The target is translation initiation factor IF-1 from an Acidobacteriota bacterium.

Target sequence: MSGADDAYLGVVVEQLPDALFAVRLDDSNRRIVAHVDGSPRRNFVRLLPGDRVTVELTTQNRKRGRITRRGSGA

Starting antibody Fv, numbered sequentially along each chain: VH: EVKLEESGAELVRPGASVTLSCAASGYTFTDHAMHWVKQPPVGGLEWIGTLDPKYDFTAYNQNFKGRATLTADKSSSTAYMELRSLTSEDSAVYYCTREQLYVIRNDVVFALDYWGQGTSVTVSS VL: DIQMTQSPSSLSASLGGKVTITCQSSQDISDDIGWYQHKPGKGPRLLIHYASRLQPDIPSRFSGSGSGRDYSFSISNLEPEDTATYYCLQELQGPLTFGAGTKLELK

Co-folded model of the target and the binder:
Amino acid sequence: MSGADDAYLGVVVEQLPDALFAVRLDDSNRRIVAHVDGSPRRNFVRLLPGDRVTVELTTQNRKRGRITRRGSGA
Amino acid sequence: EVKLEESGAELVRPGASVTLSCAASGYTFTDHAMHWVKQPPVGGLEWIGTLDPKYDFTAYNQNFKGRATLTADKSSSTAYMELRSLTSEDSAVYYCTREQLYVIRNDVVFALDYWGQGTSVTVSS
Amino acid sequence: DIQMTQSPSSLSASLGGKVTITCQSSQDISDDIGWYQHKPGKGPRLLIHYASRLQPDIPSRFSGSGSGRDYSFSISNLEPEDTATYYCLQELQGPLTFGAGTKLELK
């Protein structure tokens, strides 16, 4: 198993209530619900559908994640 | 009324390519991903891949890796599937189908809520 | 890949009766399963999503249930138009995978 949380690339497909986001993971095509990393300095408050993100999924619930980075890294 | 109108039947030779089209109407084309599904003459349904026409994101079944390409033309609300290097095993009916997202409490799920009528592809020598 | 084992492969049933079709997934799919009806010459029709949620305009005699890896689909008060092939589809992750199908015939 990877570390505490696996990192996955994806795209924001919908903004949800309570500052949550629906994300489509690139490799698995899985839909997950993610919240933004708790750092207020990260530009995530402006996430929009279509934004590419890096998401860390929890080991306990593979349908939940934390957005840790905006952009594809490329 | 949501409609997905697929292109007409195709008769092609082995080794050739075919491009199938799926014209969408009755909804905002870019608000929904489009999937493609194969139905061979014998056997059940096989998922080929998904394209999100708003952002051009694709995912493919590995069984079609390198042979299928999904595209869309947003101005005409039309999805396309190109299938290359055809063999007799590609003889099938091919469906396009619309993805609908559902937000259900603490979950985001989807289903394939509208389907085209199918395009018959026959690969023969 | 997630495998969907659908049973039975075919059914013969009487008008007004009830049938039940099952799908077992190779792993927990968290209710991310749809049930589709397919008649020759037409595209499939979505009946149920998220294991048990009936689509608009689908009669309530269609129902779905289950959780985890074990899911069921039932048709009660069978009518002649219910003659079709029925498929489950796991909608959790790619590659999306269908059950092998159940061909229902009315006697």

All structures and binding effects described here are computed, and none has been measured.

The first candidate combines heavy-chain T50H and D52S in CDR-H2, where T50 grazes target N29 and D52 grazes target V13. The calculation disfavors the pair and finds no reliable binding mode. Such faint contacts explain little, though a bulkier histidine or the loss of an acid facing an arginine-rich surface could be responsible.

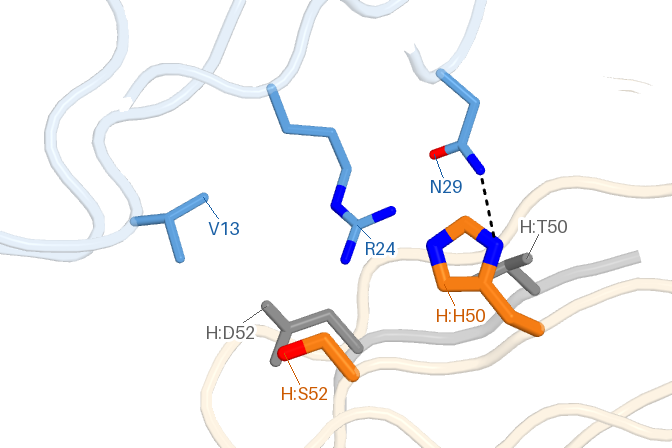
Heavy-chain T50H and D52S are shown with target V13, R24 and N29, with old side chains gray, new ones orange and target residues blue. In every panel, a dashed line is a polar contact in that particular model; some don't hold up in repeat predictions, and the text doesn't count them.

Heavy-chain F57L is paired with light-chain L92I. In the starting design, still the baseline, F57 rests against target V11 and R24, and L92 against target R30 and K63. This pair is disfavored, and its placement is uncertain. Leucine lacks a flat ring to lay against arginine, and isoleucine branches closer to the backbone than leucine, so either substitution might spoil the fit.

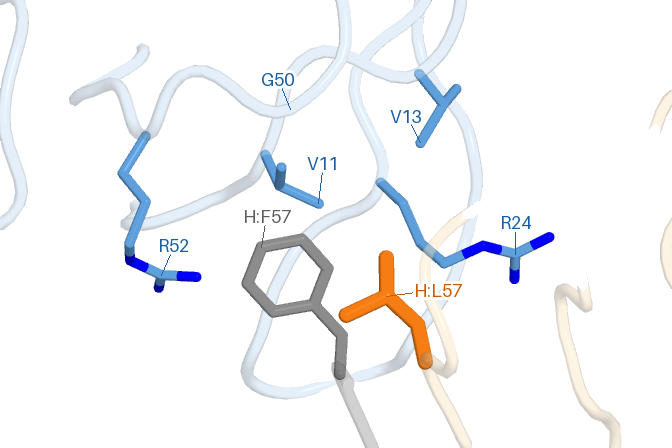
Heavy-chain F57L is shown with target V11, V13, R24, G50 and R52.

Next come heavy-chain N106E and light-chain L92E. N106, in CDR-H3, hydrogen-bonds through its backbone to target R64, while L92 lies against target R30 and K63. The calculation disfavors the candidate, which has no dependable pose. Acids look attractive near these basic residues, but L92 may serve by covering their hydrocarbon stems. The two effects cannot be separated.

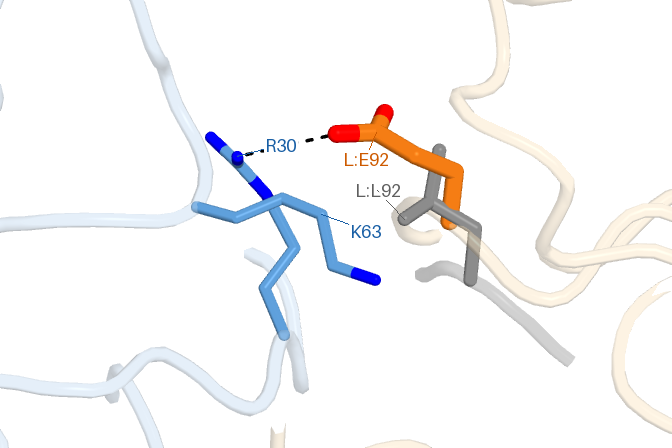
Light-chain L92E is shown with target R30 and K63.

Light-chain S30F and G94T alter CDR-L1 and CDR-L3. S30 only brushes target K63, and G94 shares a backbone-to-backbone hydrogen bond with target S28. The pair is strongly favored and becomes the baseline. F30 now lies against K63. T94 keeps the existing bond, adds another to the S28 backbone and contacts target N29. Elsewhere, heavy-chain V108 gains target R31, and heavy-chain Y55 stops packing against target P49. Both larger side chains plausibly fill unused space, though their shares of the gain are unknown.

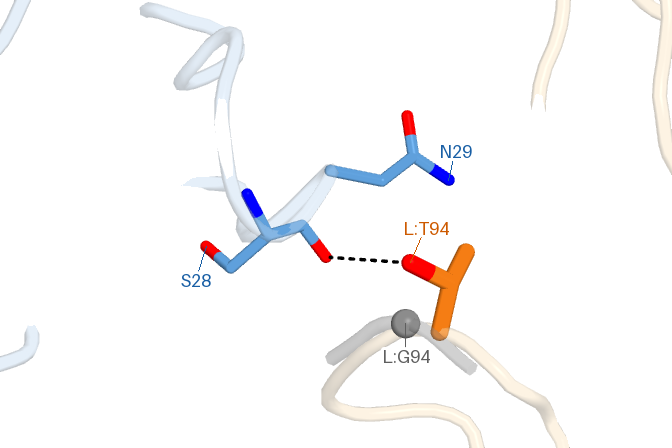
Light-chain G94T is shown with target S28 and N29.

Heavy-chain F57Q replaces a ring that now contacts target R24 and N29. The calculation strongly disfavors it and cannot place the antibody with confidence. Since this substitution comes alone, it suggests that a flexible amide cannot replace the broad aromatic face beside R24.

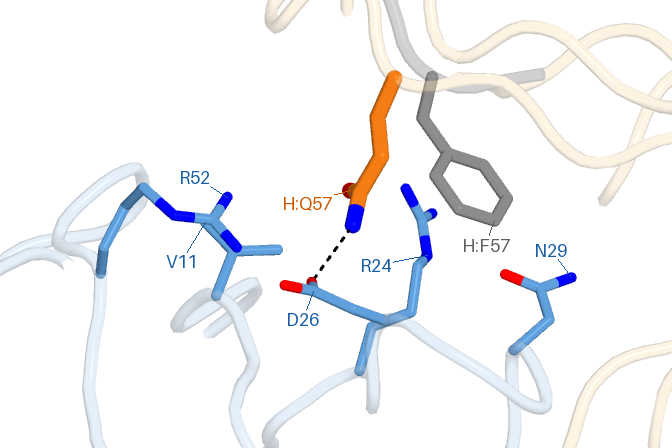
Heavy-chain F57Q is shown with target V11, R24, D26, N29 and R52.

Heavy-chain V109S changes a CDR-H3 residue in marginal contact with target K63. It is favored and carried forward. The serine makes no lasting target contact, but neighboring V108 now also reaches target I32. The benefit may be indirect, with a smaller, polar residue letting the loop settle differently.

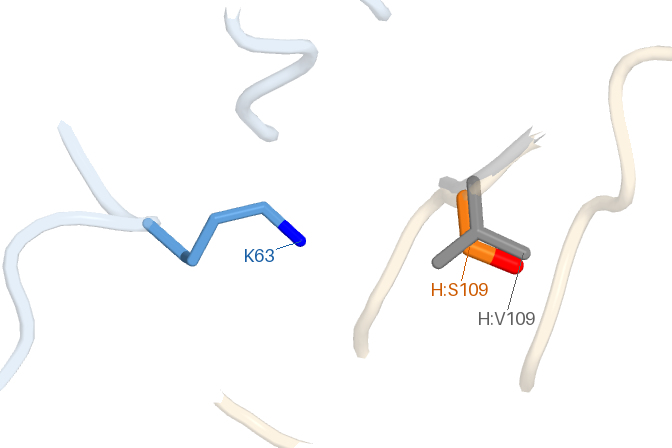
Heavy-chain V109S is shown with target K63.

Heavy-chain F110R comes with light-chain Q93E. F110 lies against target R31, while Q93 touches target S28 and hydrogen-bonds to target R30. The calculation favors the combination, and both substitutions join the baseline. R110 hydrogen-bonds to target N29, including its backbone, and E93 forms a salt bridge with R30 while packing against it and S28. These gains apparently outweigh the like charges of R110 and R31 sitting close together, and the loss of packing between heavy-chain D52 and target R24.

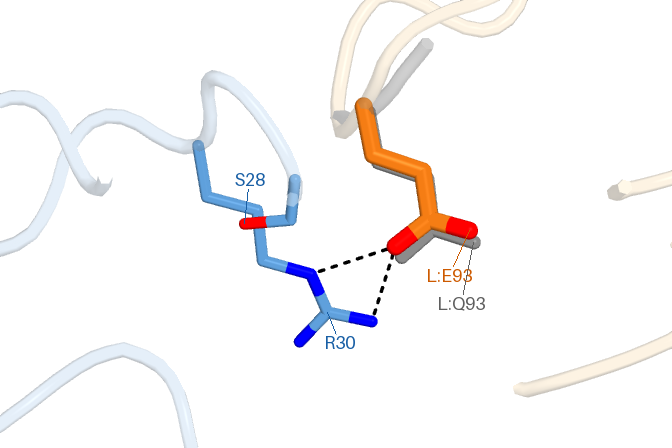
Light-chain Q93E is shown with target S28 and R30.

Light-chain F30R exchanges the ring resting on target K63 for a positive side chain. The substitution is strongly disfavored, and no convincing pose emerges. Repulsion is a likely cause, since target R62, K63 and R64 form a basic stretch.

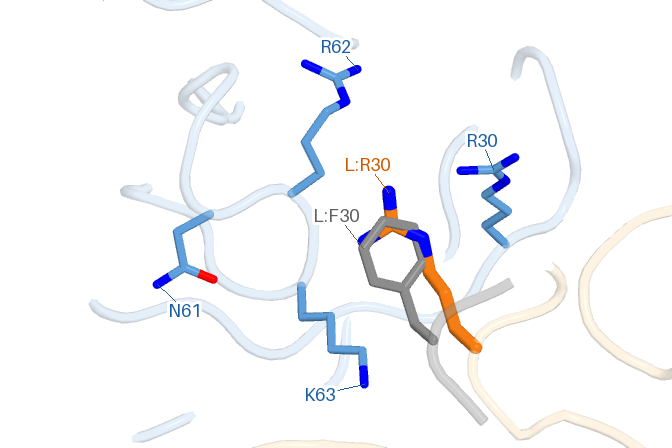
Light-chain F30R is shown with target R30, N61, R62 and K63.

Heavy-chain Y55F removes the hydroxyl from a tyrosine that touches target G50 and hydrogen-bonds to its backbone. The calculation is indifferent, and the baseline keeps Y55. Phenylalanine loses the bond but contacts both G50 and target V11, so added nonpolar packing may compensate.

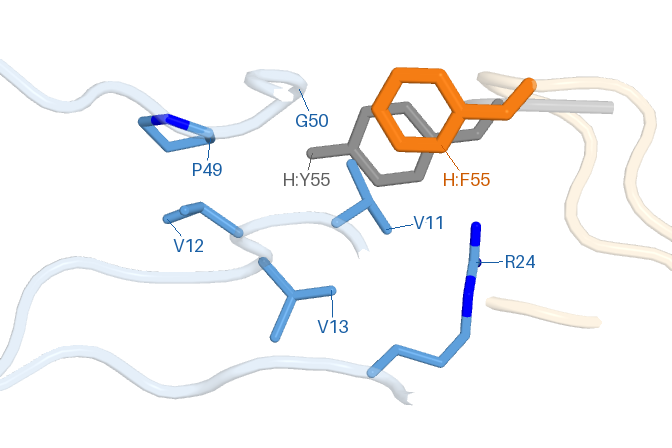
Heavy-chain Y55F is shown with target V11, V12, V13, R24, P49 and G50.

Heavy-chain D107E and R110E change a residue salt-bridged to target K63 and another hydrogen-bonded to target N29. Together they are strongly disfavored, leaving the binding mode unresolved. Glutamate at 110 might have complemented target R31, but it cannot donate arginine's hydrogen bonds, and the longer acid at 107 may misalign the salt bridge. Either could account for the result.

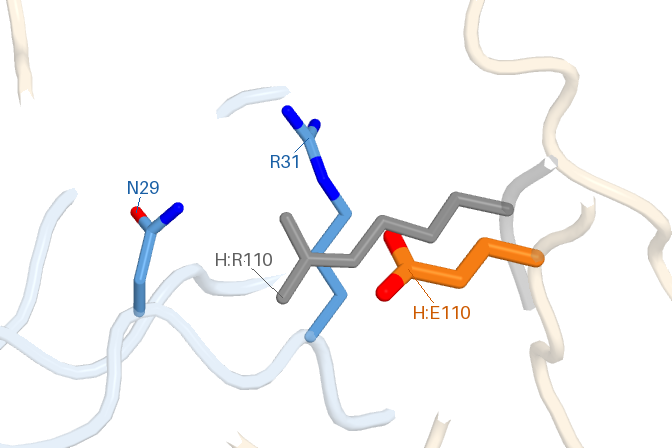
Heavy-chain R110E is shown with target N29 and R31.

Heavy-chain Y55F returns alongside F57Y. In the baseline, Y55 contacts and hydrogen-bonds to target G50, and F57 lies on target R24. The candidate is neither favored nor disfavored, so it is not retained. F55 touches target V11, V13 and G50, while Y57 keeps R24, reaches target N29 and hydrogen-bonds to the target D26 backbone. Both rings survive, which may matter more than which carries a hydroxyl.

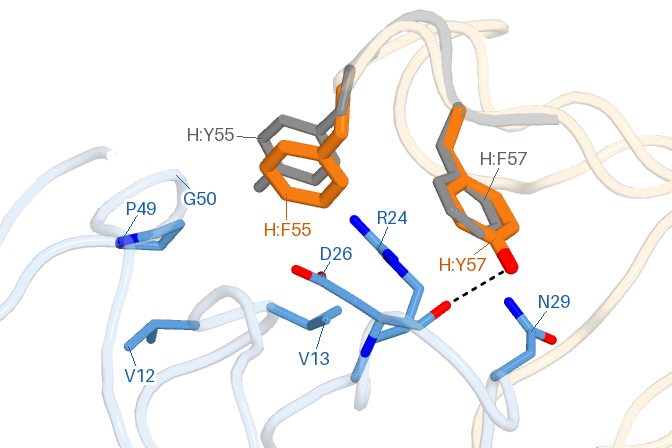
Heavy-chain Y55F and F57Y are shown with target V12, V13, R24, D26, N29, P49 and G50.

Light-chain F30Q puts a neutral amide in place of the ring against target K63. The calculation disfavors it. Q30 still touches K63 and adds a hydrogen bond to target N61, but light-chain E93 loses its packing against target R30. A ring probably covers the lysine better than either glutamine or arginine, with arginine paying an extra price for its charge.

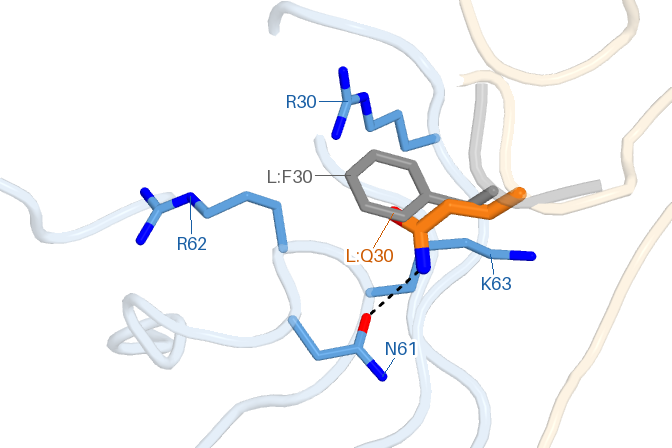
Light-chain F30Q is shown with target R30, N61, R62 and K63.

Heavy-chain F57Y alone adds a hydroxyl to the ring on target R24. The calculation shows no real preference, and F57 stays. Tyrosine again keeps R24, contacts target N29 and bonds to the target D26 backbone. These gains may be offset by two losses: the salt bridge from heavy-chain D52 to R24, and the packing of light-chain E93 against target R30.

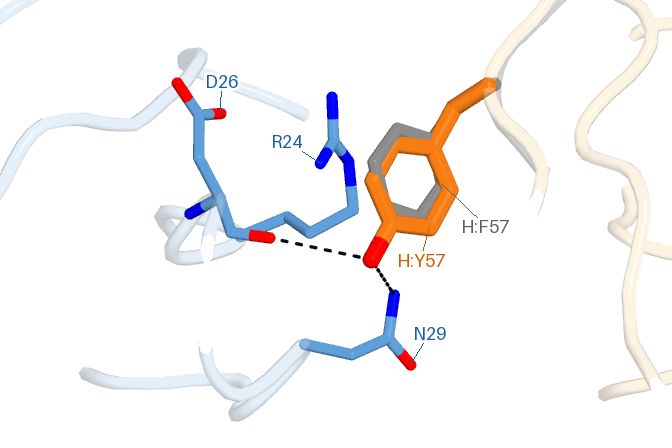
Heavy-chain F57Y is shown with target R24, D26 and N29.

Heavy-chain N106G removes a side chain from a residue that now only skims target L20, V33 and R64. Predicted binding is essentially unchanged, and so is the baseline. Glycine hydrogen-bonds to R64 through its backbone, suggesting that the asparagine side chain contributes little.

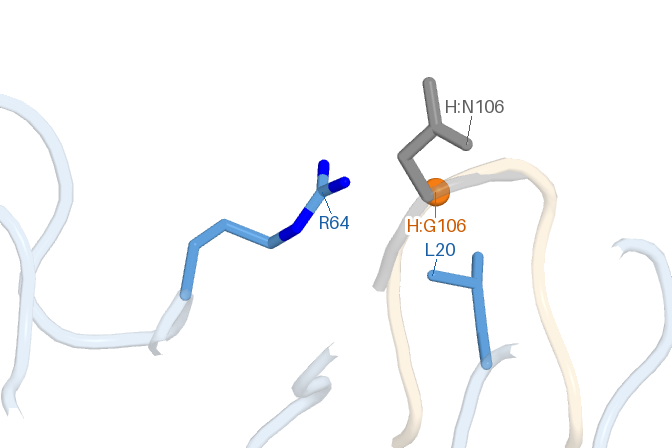
Heavy-chain N106G is shown with target L20 and R64.

Heavy-chain F57Y is combined with light-chain E93Q. F57 rests on target R24, while E93 contacts target S28 and R30 and forms a salt bridge with the latter. This candidate is disfavored. Y57 touches target R24, D26 and N29 and bonds to the D26 backbone. Q93 keeps S28 but offers R30 only a hydrogen bond. Because F57Y alone is neutral, the lost charge at 93 is the likely cause.

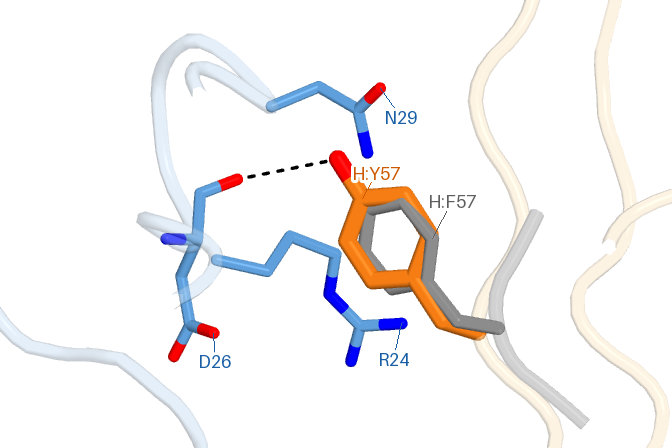
Heavy-chain F57Y is shown with target R24, D26 and N29.

The best design carries heavy-chain V109S and F110R with light-chain S30F, Q93E and G94T. The calculation strongly favors it over the start, although its interface is predicted with only moderate confidence.

Final sequence: VH: EVKLEESGAELVRPGASVTLSCAASGYTFTDHAMHWVKQPPVGGLEWIGTLDPKYDFTAYNQNFKGRATLTADKSSSTAYMELRSLTSEDSAVYYCTREQLYVIRNDVSRALDYWGQGTSVTVSS VL: DIQMTQSPSSLSASLGGKVTITCQSSQDIFDDIGWYQHKPGKGPRLLIHYASRLQPDIPSRFSGSGSGRDYSFSISNLEPEDTATYYCLQELETPLTFGAGTKLELK

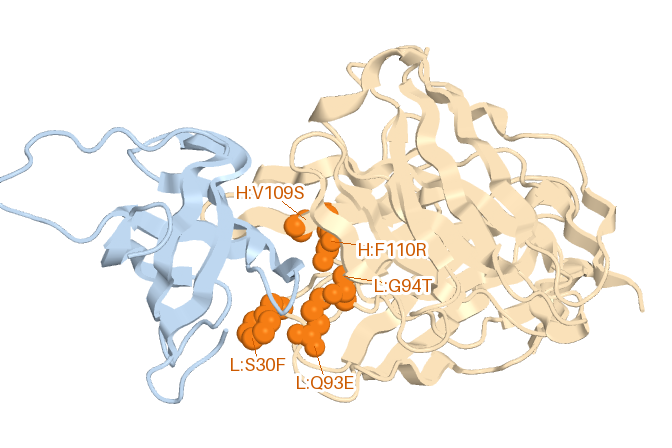
The whole final complex is shown with the target pale blue, the binder pale orange and side chains that differ from the start as orange spheres.

Against this target, the predictions favor a binder that both pairs with basic side chains and packs along them. In the final model, heavy-chain D52 meets target R24, heavy-chain E99 meets target R31, light-chain E93 meets target R30, and both heavy-chain D107 and light-chain D32 meet target K63. Of these acids, E93 has the clearest support. The preferred packing comes from phenylalanine at light-chain 30 against K63 and phenylalanine or tyrosine at heavy-chain 57 against R24, with light-chain L92 lying along R30 and K63.

Light-chain T94 and heavy-chain R110, each favored as part of a pair, supply hydrogen bonds to the target's S28–N29 loop. Heavy-chain V103 and V108 provide nonpolar contact with target L16, A22, I32 and V33, though neither was varied. Serine is preferred to valine at heavy-chain 109, while heavy-chain 55 accepts tyrosine or phenylalanine and heavy-chain 106 tolerates glycine.

The predictions argue against losing the ring at heavy-chain 57 or light-chain 30, especially for a positive charge at the latter, and against neutralizing light-chain 93. They also caution against adding acids indiscriminately: both candidates that introduce two glutamates are disfavored despite the basic target surface.